Client: The site on ribosome maturation factor RimM mixes exposed hydrophobic side chains with acidic loops and open backbone edges. How can a minibinder cover the greasy parts while satisfying the polar ones?

The target is: MKKLTVARLGRTVGLHGDMKLHILTDFPEQFQKGSTFESDRGSLTIESVNPARGTVKFQGIDSVDEAKKYTNAYLYSDEETTKKSFPLGEDEYFWFDILGCDVFEEGKRLGKVVDIQRLPAGDYLLVETDKSFVDMKKAKSFLIPFLDMFIEDVHLDQKRIDTKGAQDILEAS

The starting binder is: QSARKDRPKPTSFTEENAESIVDYIERNGDENLLRAIKAQLEKDGSQEAAARDRMIAALEAAIQRLQ

Predicted complex (target, then binder):
């Protein structure tokens, strides 16, 4: 079961064990009283969350001295829990399902998605270029904006994304 | 592993988001990507003509600024 990083714990706040909660997931609603997360430093169960202050309090951690041991610890979930808890809308995908997809355009393999870069202007697929193009001196990687103008279809059952117009990006490299 | 978003979704290129997308790509100097977006807009006959022309003009201006 693959771990998904969902948050990082920051500095202590106040005198009673509250800490900054730096949310790293699109699913912040999982941070509720009673939720249990694995961390770098053991399992933690939420006692309370203060969204306005961006803080969290864990059960059994009641002082600054106890809380500071968790500064910069990461909290984790997993793919199975995420899929069960957060149904997707139309044309929404989990990041972990897109990663590793082969990219095809007009029957030709352009490469493989090796990363998804979330940028202020949107998501971009980082594609490791197929060897056939690299052998012809094209770029070893290129970015495809995750826009419907470049995405023909997504076949998660086959780990494949069919694109349109993306070969132009690669050919101009 | 650094922070990763869990739910990428393809979006449409529209007048509402065109300025931010074009500005970002231009700041990174990626003229080839600007040209690829322009080519896709030129091939897509489903866009309203005035909106399409305004988005193409923005892409052309950004390409010109990079030259």
């Amino acid at each position: 079961m693959k771990k998904l990083t969902v948050a990082r714990l920051g500095r202590t706040v106040g005198l009673h064990g509250d800490m900054k909660l730096h949310i790293l997931t699109d699913f912040p609603e999982q941070f509720q009283k009673g939720s249990t997360f694995e961390s770098d430093r053991g399992s933690l169960t939420i006692e309370s969350v203060n969204p306005a202050r961006g803080t969290v309090k864990f059960q059994g951690i009641d002082s600054v001295d106890e809380a500071k041991k968790y500064t910069n610890a990461y909290l984790y979930s997993d793919e199975e829990t995420t899929k069960k808890s957060f149904p997707l809308g139309e044309d929404e995908y989990f990041w972990f399902d897109i990663l590793g997809c082969d990219v095809f355009e007009e029957g030709k393999r352009l490469g493989k998605v090796v990363d998804i870069q979330r940028l202020p202007a949107g998501d971009y697929l980082l594609v490791e270029t197929d060897k056939s193009f690299v052998d012809m001196k094209k770029a070893k990687s290129f970015l495809i904006p995750f826009l419907d103008m470049f995405i023909e279809d997504v076949h998660l059952d086959q780990k494949r994304i069919d694109t349109k117009g993306a070969q132009d990006i690669l050919e101009a490299s | 592993q650094s922070a990763r978003k869990d739910r990428p979704k393809p979006t449409s290129f529209t007048e509402e988001n065109a300025e931010s997308i074009v500005d970002y790509i231009e700041r990174n100097g990626d003229e080839n990507l600007l040209r690829a977006i322009k080519a896709q807009l030129e091939k897509d006959g489903s866009q309203e003509a005035a909106a399409r022309d305004r988005m193409i003009a923005a892409l052309e201006a950004a390409i010109q600024r990079l030259q």

Consultant: We can compare each candidate with the parent sequence, the best so far, which changes only when a candidate beats it. All structures and binding effects here come from computation rather than measurement.

Client: Take binder mutations K5A and Y24M. Loop residue Lys5 lies against target Asp26 and Arg118, and Tyr24, in helix 1, against target Leu119 and Ala121.

Consultant: Predicted binding is slightly weaker. Ala5 escapes the like charge of Arg118 and Met24 adds target Tyr124, but binder Asp6 loses target Thr25 and Phe27. The cost could come from either mutation.

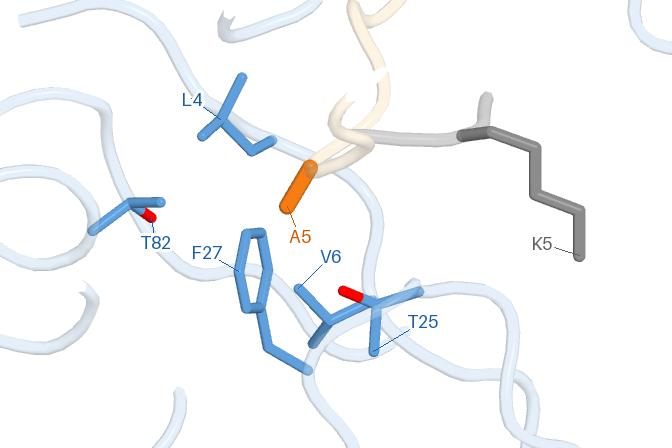
K5A near target Leu4, Thr25 and Phe27, with the old binder overlaid on the new pose, the old side chain gray, the new orange and the target blue. Only one of the repeated predictions is pictured each time, with dashes for its possible hydrogen bonds; the text follows the consensus of the predictions, so the two can differ.

Client: What about A3V, K9M and A36V? Ala3 grazes target Leu24, Lys9 touches target Glu92, and Ala36, in helix 2, meets target Phe150 and Ile169.

Consultant: Together they are predicted to be harmless. The pose shifts: Val3 reaches target Trp95, Met9 settles among target aromatics including Tyr93 and Phe146, and Val36 adds target Asp168. The contacts don't explain why this brings no gain.

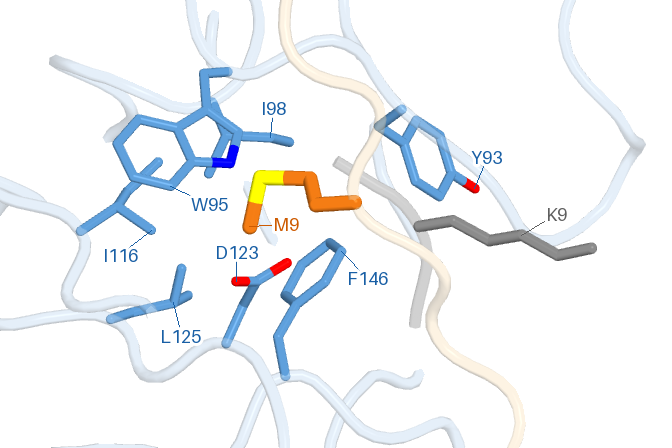
K9M with target Tyr93, Trp95, Ile98 and Phe146.

Client: And A3E with T11Q? Ala3 has only that glancing contact, while loop residue Thr11 pairs its backbone with target Phe146 and Asp148.

Consultant: Predicted binding is about the same. Glu3 touches target Thr5, and Gln11 keeps the backbone hydrogen bonds, which probably depend little on the side chain.

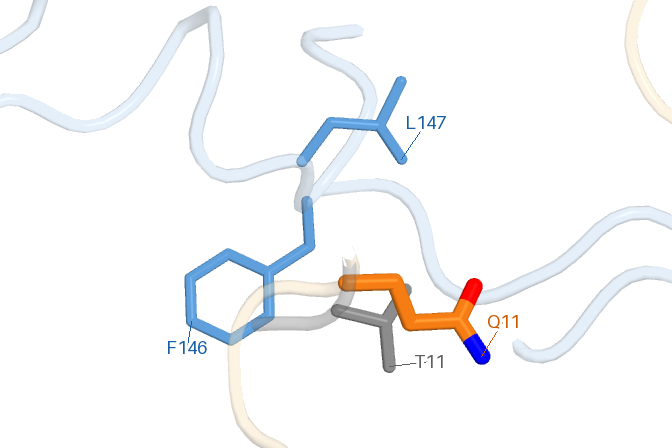
T11Q beside target Phe146 and Leu147.

Client: How about K5D, I21L and Q40W? Lys5 sits by target Asp26 and Arg118, and Ile21, in helix 1, on target Ala121. Gln40, in helix 2, hydrogen-bonds to the backbone of target Met149 and touches target Phe150 and Gly165.

Consultant: That candidate is far inferior by the score. Asp5 takes over target Thr25 and Phe27 from binder Asp6, and Leu21 adds target Tyr124. Trp40 rests on target Met149 and Lys164 without the hydrogen bond. A bulky ring may suit that backbone edge poorly, though its effect isn't isolated.

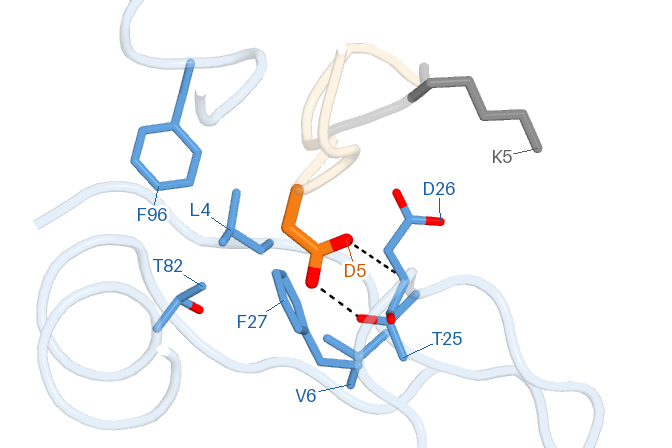
K5D near target Thr25, Asp26 and Phe27, with the old binder overlaid on the new pose.

Client: What do S2E, P8A and K9R do in the loop? Ser2 has no steady partner, Pro8 nestles against target Tyr93, Phe94, Trp95 and Phe146, and Lys9 meets target Glu92.

Consultant: Predicted binding is stronger, and this becomes the parent sequence. Glu2 hardly reaches the target. Ala8 keeps the Phe146 contact and a backbone bond to Tyr93, while Arg9 forms a salt bridge with Glu92. Charge pairing with this acidic loop plausibly helps, but the credit belongs to the set.

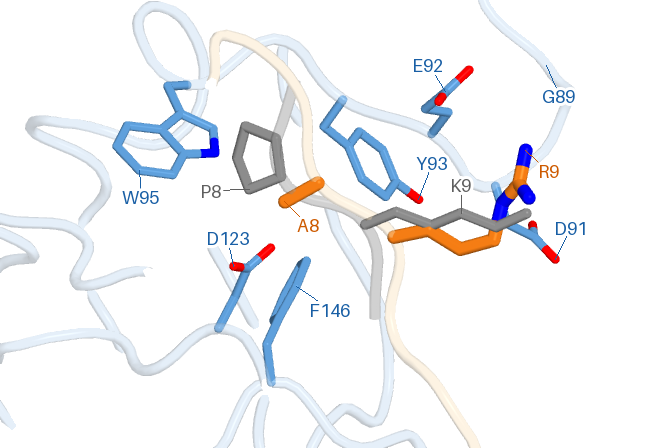
P8A and K9R with target Asp91, Glu92, Tyr93 and Phe146.

Client: Consider T11R and N32I. Thr11 has its backbone pairing, and Asn32, in helix 2, hydrogen-bonds to the backbone of target Ala172.

Consultant: The pair is predicted to be slightly helpful, and both carry forward. Arg11 keeps the pairing and bonds to the backbone of target Ala121. Ile32 trades a hydrogen bond for nonpolar contact with target Ile169 and Ala172, which may suit that greasy helix surface.

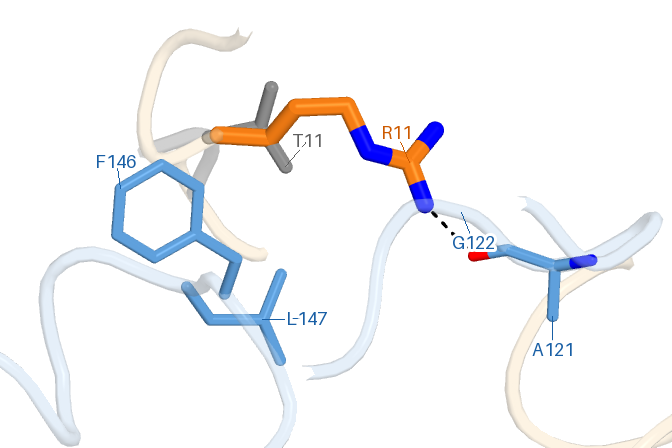
T11R near target Ala121, Phe146 and Leu147.

Client: And R9H? Arg9 makes the salt bridge to target Glu92 and bonds to the backbone of target Glu90.

Consultant: It is about level by the score. His9 bonds to the backbone of target Asp91 instead, so the salt bridge appears dispensable.

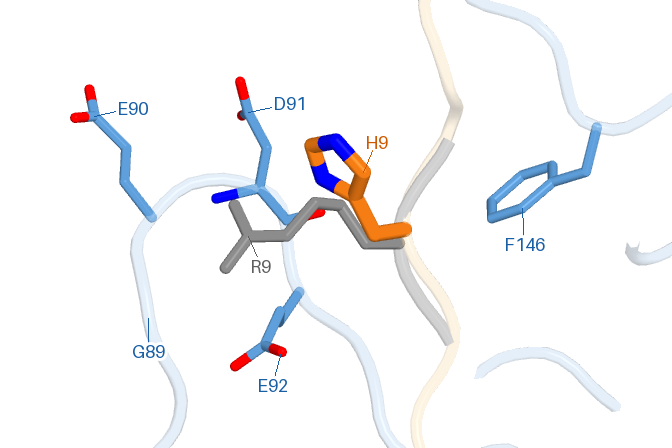
R9H beside target Glu90, Asp91 and Glu92.

Client: What of I25L, in helix 1? Ile25 only brushes target Tyr124.

Consultant: Predicted binding is stronger, so Leu25 joins the parent sequence. It sits against Tyr124, and binder Leu33 now does too. Moving the side chain's branch outward probably lets both helices fit around that ring.

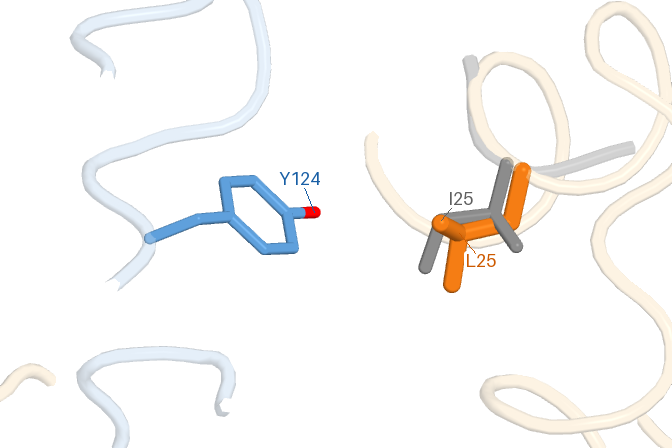
I25L next to target Tyr124.

Client: Near the N-terminus, how do E2M, A3I and R4W fare? Glu2 and Ala3 skim target Leu24, while Arg4 pairs with its backbone and leans on target Trp95.

Consultant: Predicted binding hardly moves. Met2 takes up Trp95, Ile3 stays peripheral, and Trp4 lies on target Thr5 and Leu24. This end seems to swap one comparable arrangement for another.

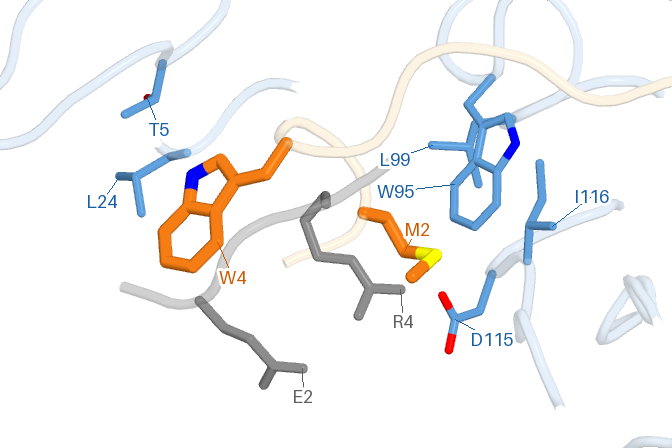
R4W and E2M with target Thr5, Leu24, Trp95 and Ile116.

Client: And Q1D with D6Y? Gln1 has no lasting contact. Asp6 hydrogen-bonds with target Thr25, Asp26 and Trp95 and touches target Phe27.

Consultant: They are predicted to be harmless. Asp1 stays free, and Tyr6 keeps the backbone bond to Trp95 while turning to target Leu4 and Thr5. New backbone bonds from binder Ala3 may offset what is lost.

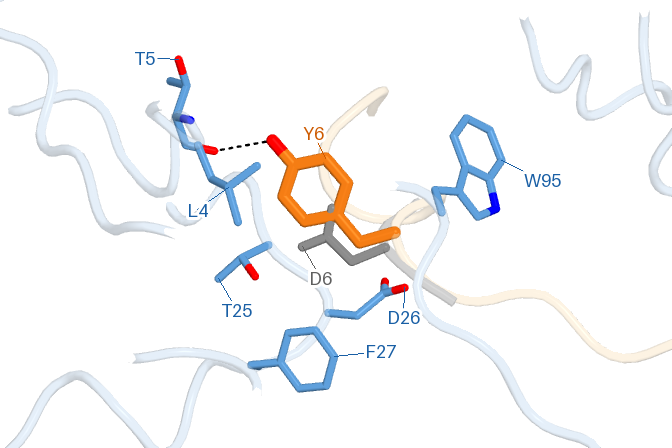
D6Y among target Leu4, Thr5, Thr25 and Trp95.

Client: Suppose Asp6, with those same partners, changes through D6H alongside R7E. Arg7 lies on target Phe27 and Leu88, its backbone bonded to target Trp95 and Arg118.

Consultant: Here predicted binding is weaker. His6 bonds to target Asp26 and Arg118, but Glu7 brings a negative charge close to target Asp26 and Glu92. Repulsion is a likely cause, although His6 may contribute.

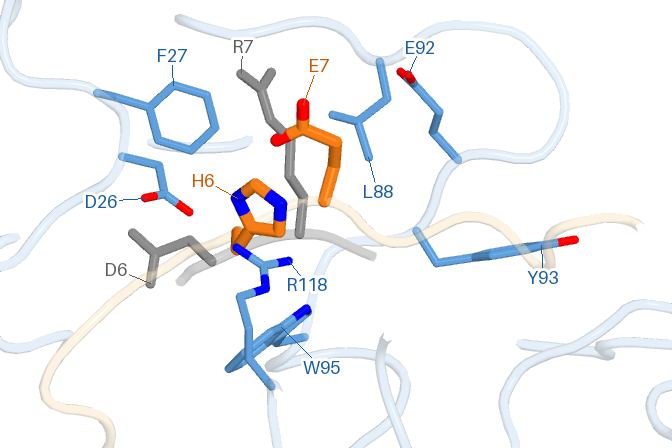
R7E and D6H with target Asp26, Glu92 and Arg118.

Client: What about P10I? In the loop, Pro10 rests on target Tyr93, Phe146, Leu147 and Asp148.

Consultant: It roughly ties the parent sequence by the score. Ile10 adds target Ile151 and a backbone bond to target Asp91, perhaps balanced by helix 1 losing contacts with target Ala121 and Tyr124.

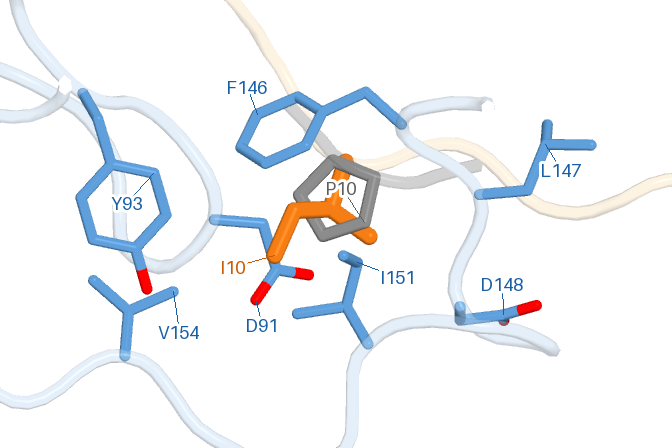
P10I with target Asp91, Tyr93, Phe146 and Ile151.

Client: And P10R with Q40K? Pro10 covers that same patch, and Gln40 bonds to the backbone of target Met149.

Consultant: Predicted binding is essentially unchanged. Arg10 forms a salt bridge with target Asp91, while Lys40 keeps the Met149 bond and adds one to the backbone of target Lys164. A flexible hydrogen-bond donor may be what position 40 needs.

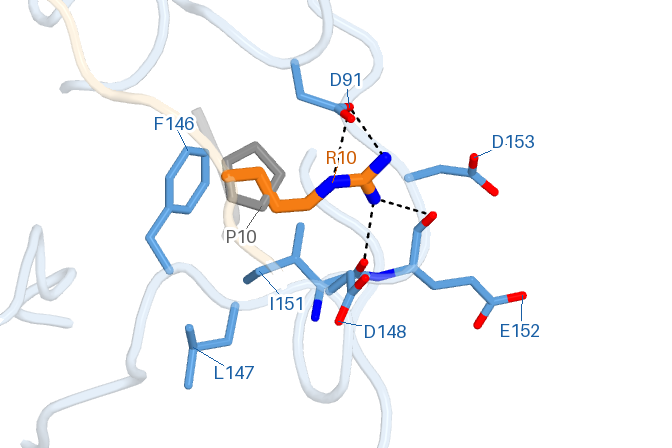
P10R near target Asp91, Ile151 and Glu152.

Client: How do Q1W and R7L compare? Gln1 is unengaged, and Arg7 contacts target Phe27 and Leu88.

Consultant: This pair is predicted to be harmless. Trp1 lies along target Asp26 through Glu29, and Leu7 retains Leu88 and the backbone bonds. Position 7 apparently can do without a positive charge.

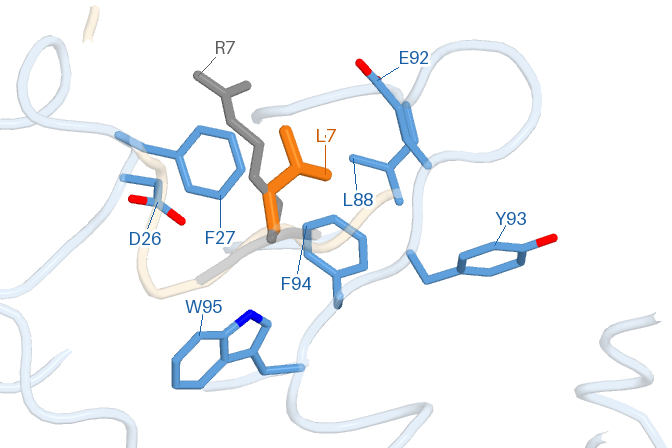
R7L with target Asp26, Leu88 and Glu92.

Client: What happens with F13L? Loop residue Phe13 presses on target Met149.

Consultant: Little changes in predicted binding. Leu13 touches the same methionine, suggesting that a nonpolar side chain suffices without a ring.

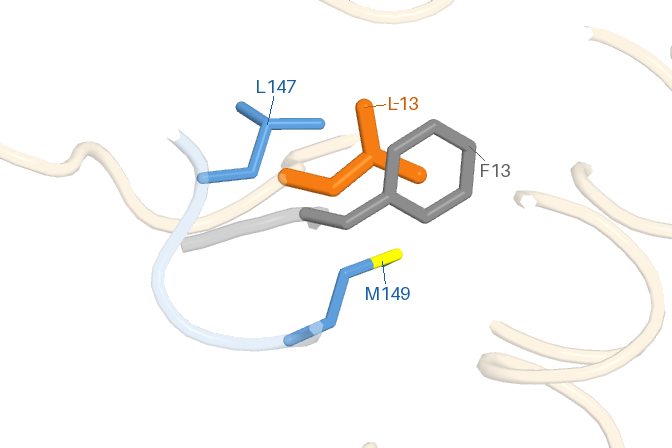
F13L beside target Leu147 and Met149.

Client: And A8I? Ala8 touches target Phe146 and pairs with the backbone of target Tyr93.

Consultant: It comes out about even by the score. Ile8 reaches further, to target Trp95, Ile116 and Asp123, but binder Arg7 and Arg9 lose contacts. Filling this space may simply displace the neighboring loop.

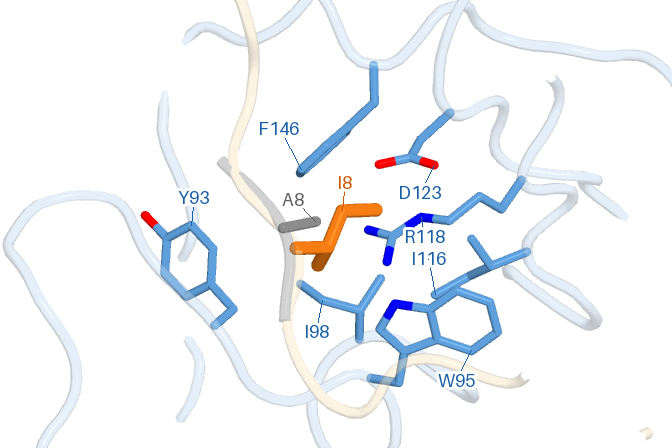
A8I among target Tyr93, Trp95, Ile116 and Phe146.

Client: Which candidate is best overall?

Consultant: The one carrying S2E, P8A, K9R, T11R, I25L and N32I. Its predicted binding is far stronger than the starting binder's, and its interface is modelled with confidence.

Its sequence is: QEARKDRARPRSFTEENAESIVDYLERNGDEILLRAIKAQLEKDGSQEAAARDRMIAALEAAIQRLQ

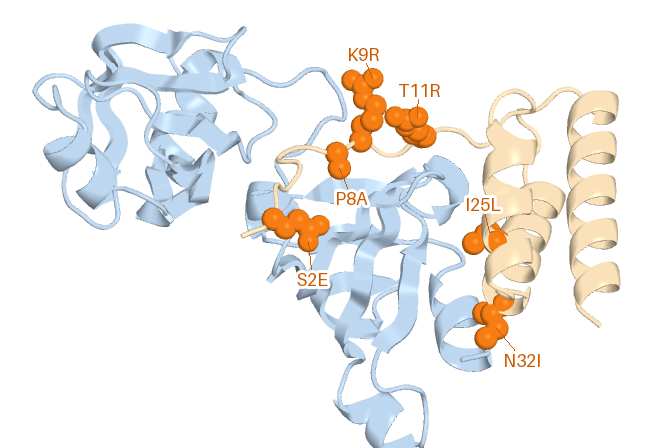
The final complex, with the target pale blue, the binder pale orange and the side chains that differ from the start as orange spheres.

Client: So what does this target want from a binder?

Consultant: The predictions favor an extended loop held by backbone hydrogen bonds, from binder positions 6, 8 and 11 to target Trp95, Tyr93, Phe146 and Asp148. Its side chains can vary widely, and extra bulk at positions 8 or 10 brings no net gain.

On the helices they favor well-fitted nonpolar residues. The clearest case is Leu25, which meets target Tyr124 alongside binder Leu33. Binder Ile32, Ala36 and Ile37 cover the target patch of Met149, Phe150, Ile169 and Ala172, with phenylalanine or leucine at loop position 13 also on Met149. At binder position 40, glutamine or lysine can donate a hydrogen bond to the target backbone.

The predictions argue against an acid at binder position 7 and tryptophan at 40, and for caution in replacing Lys5, though each warning rests on combined mutations.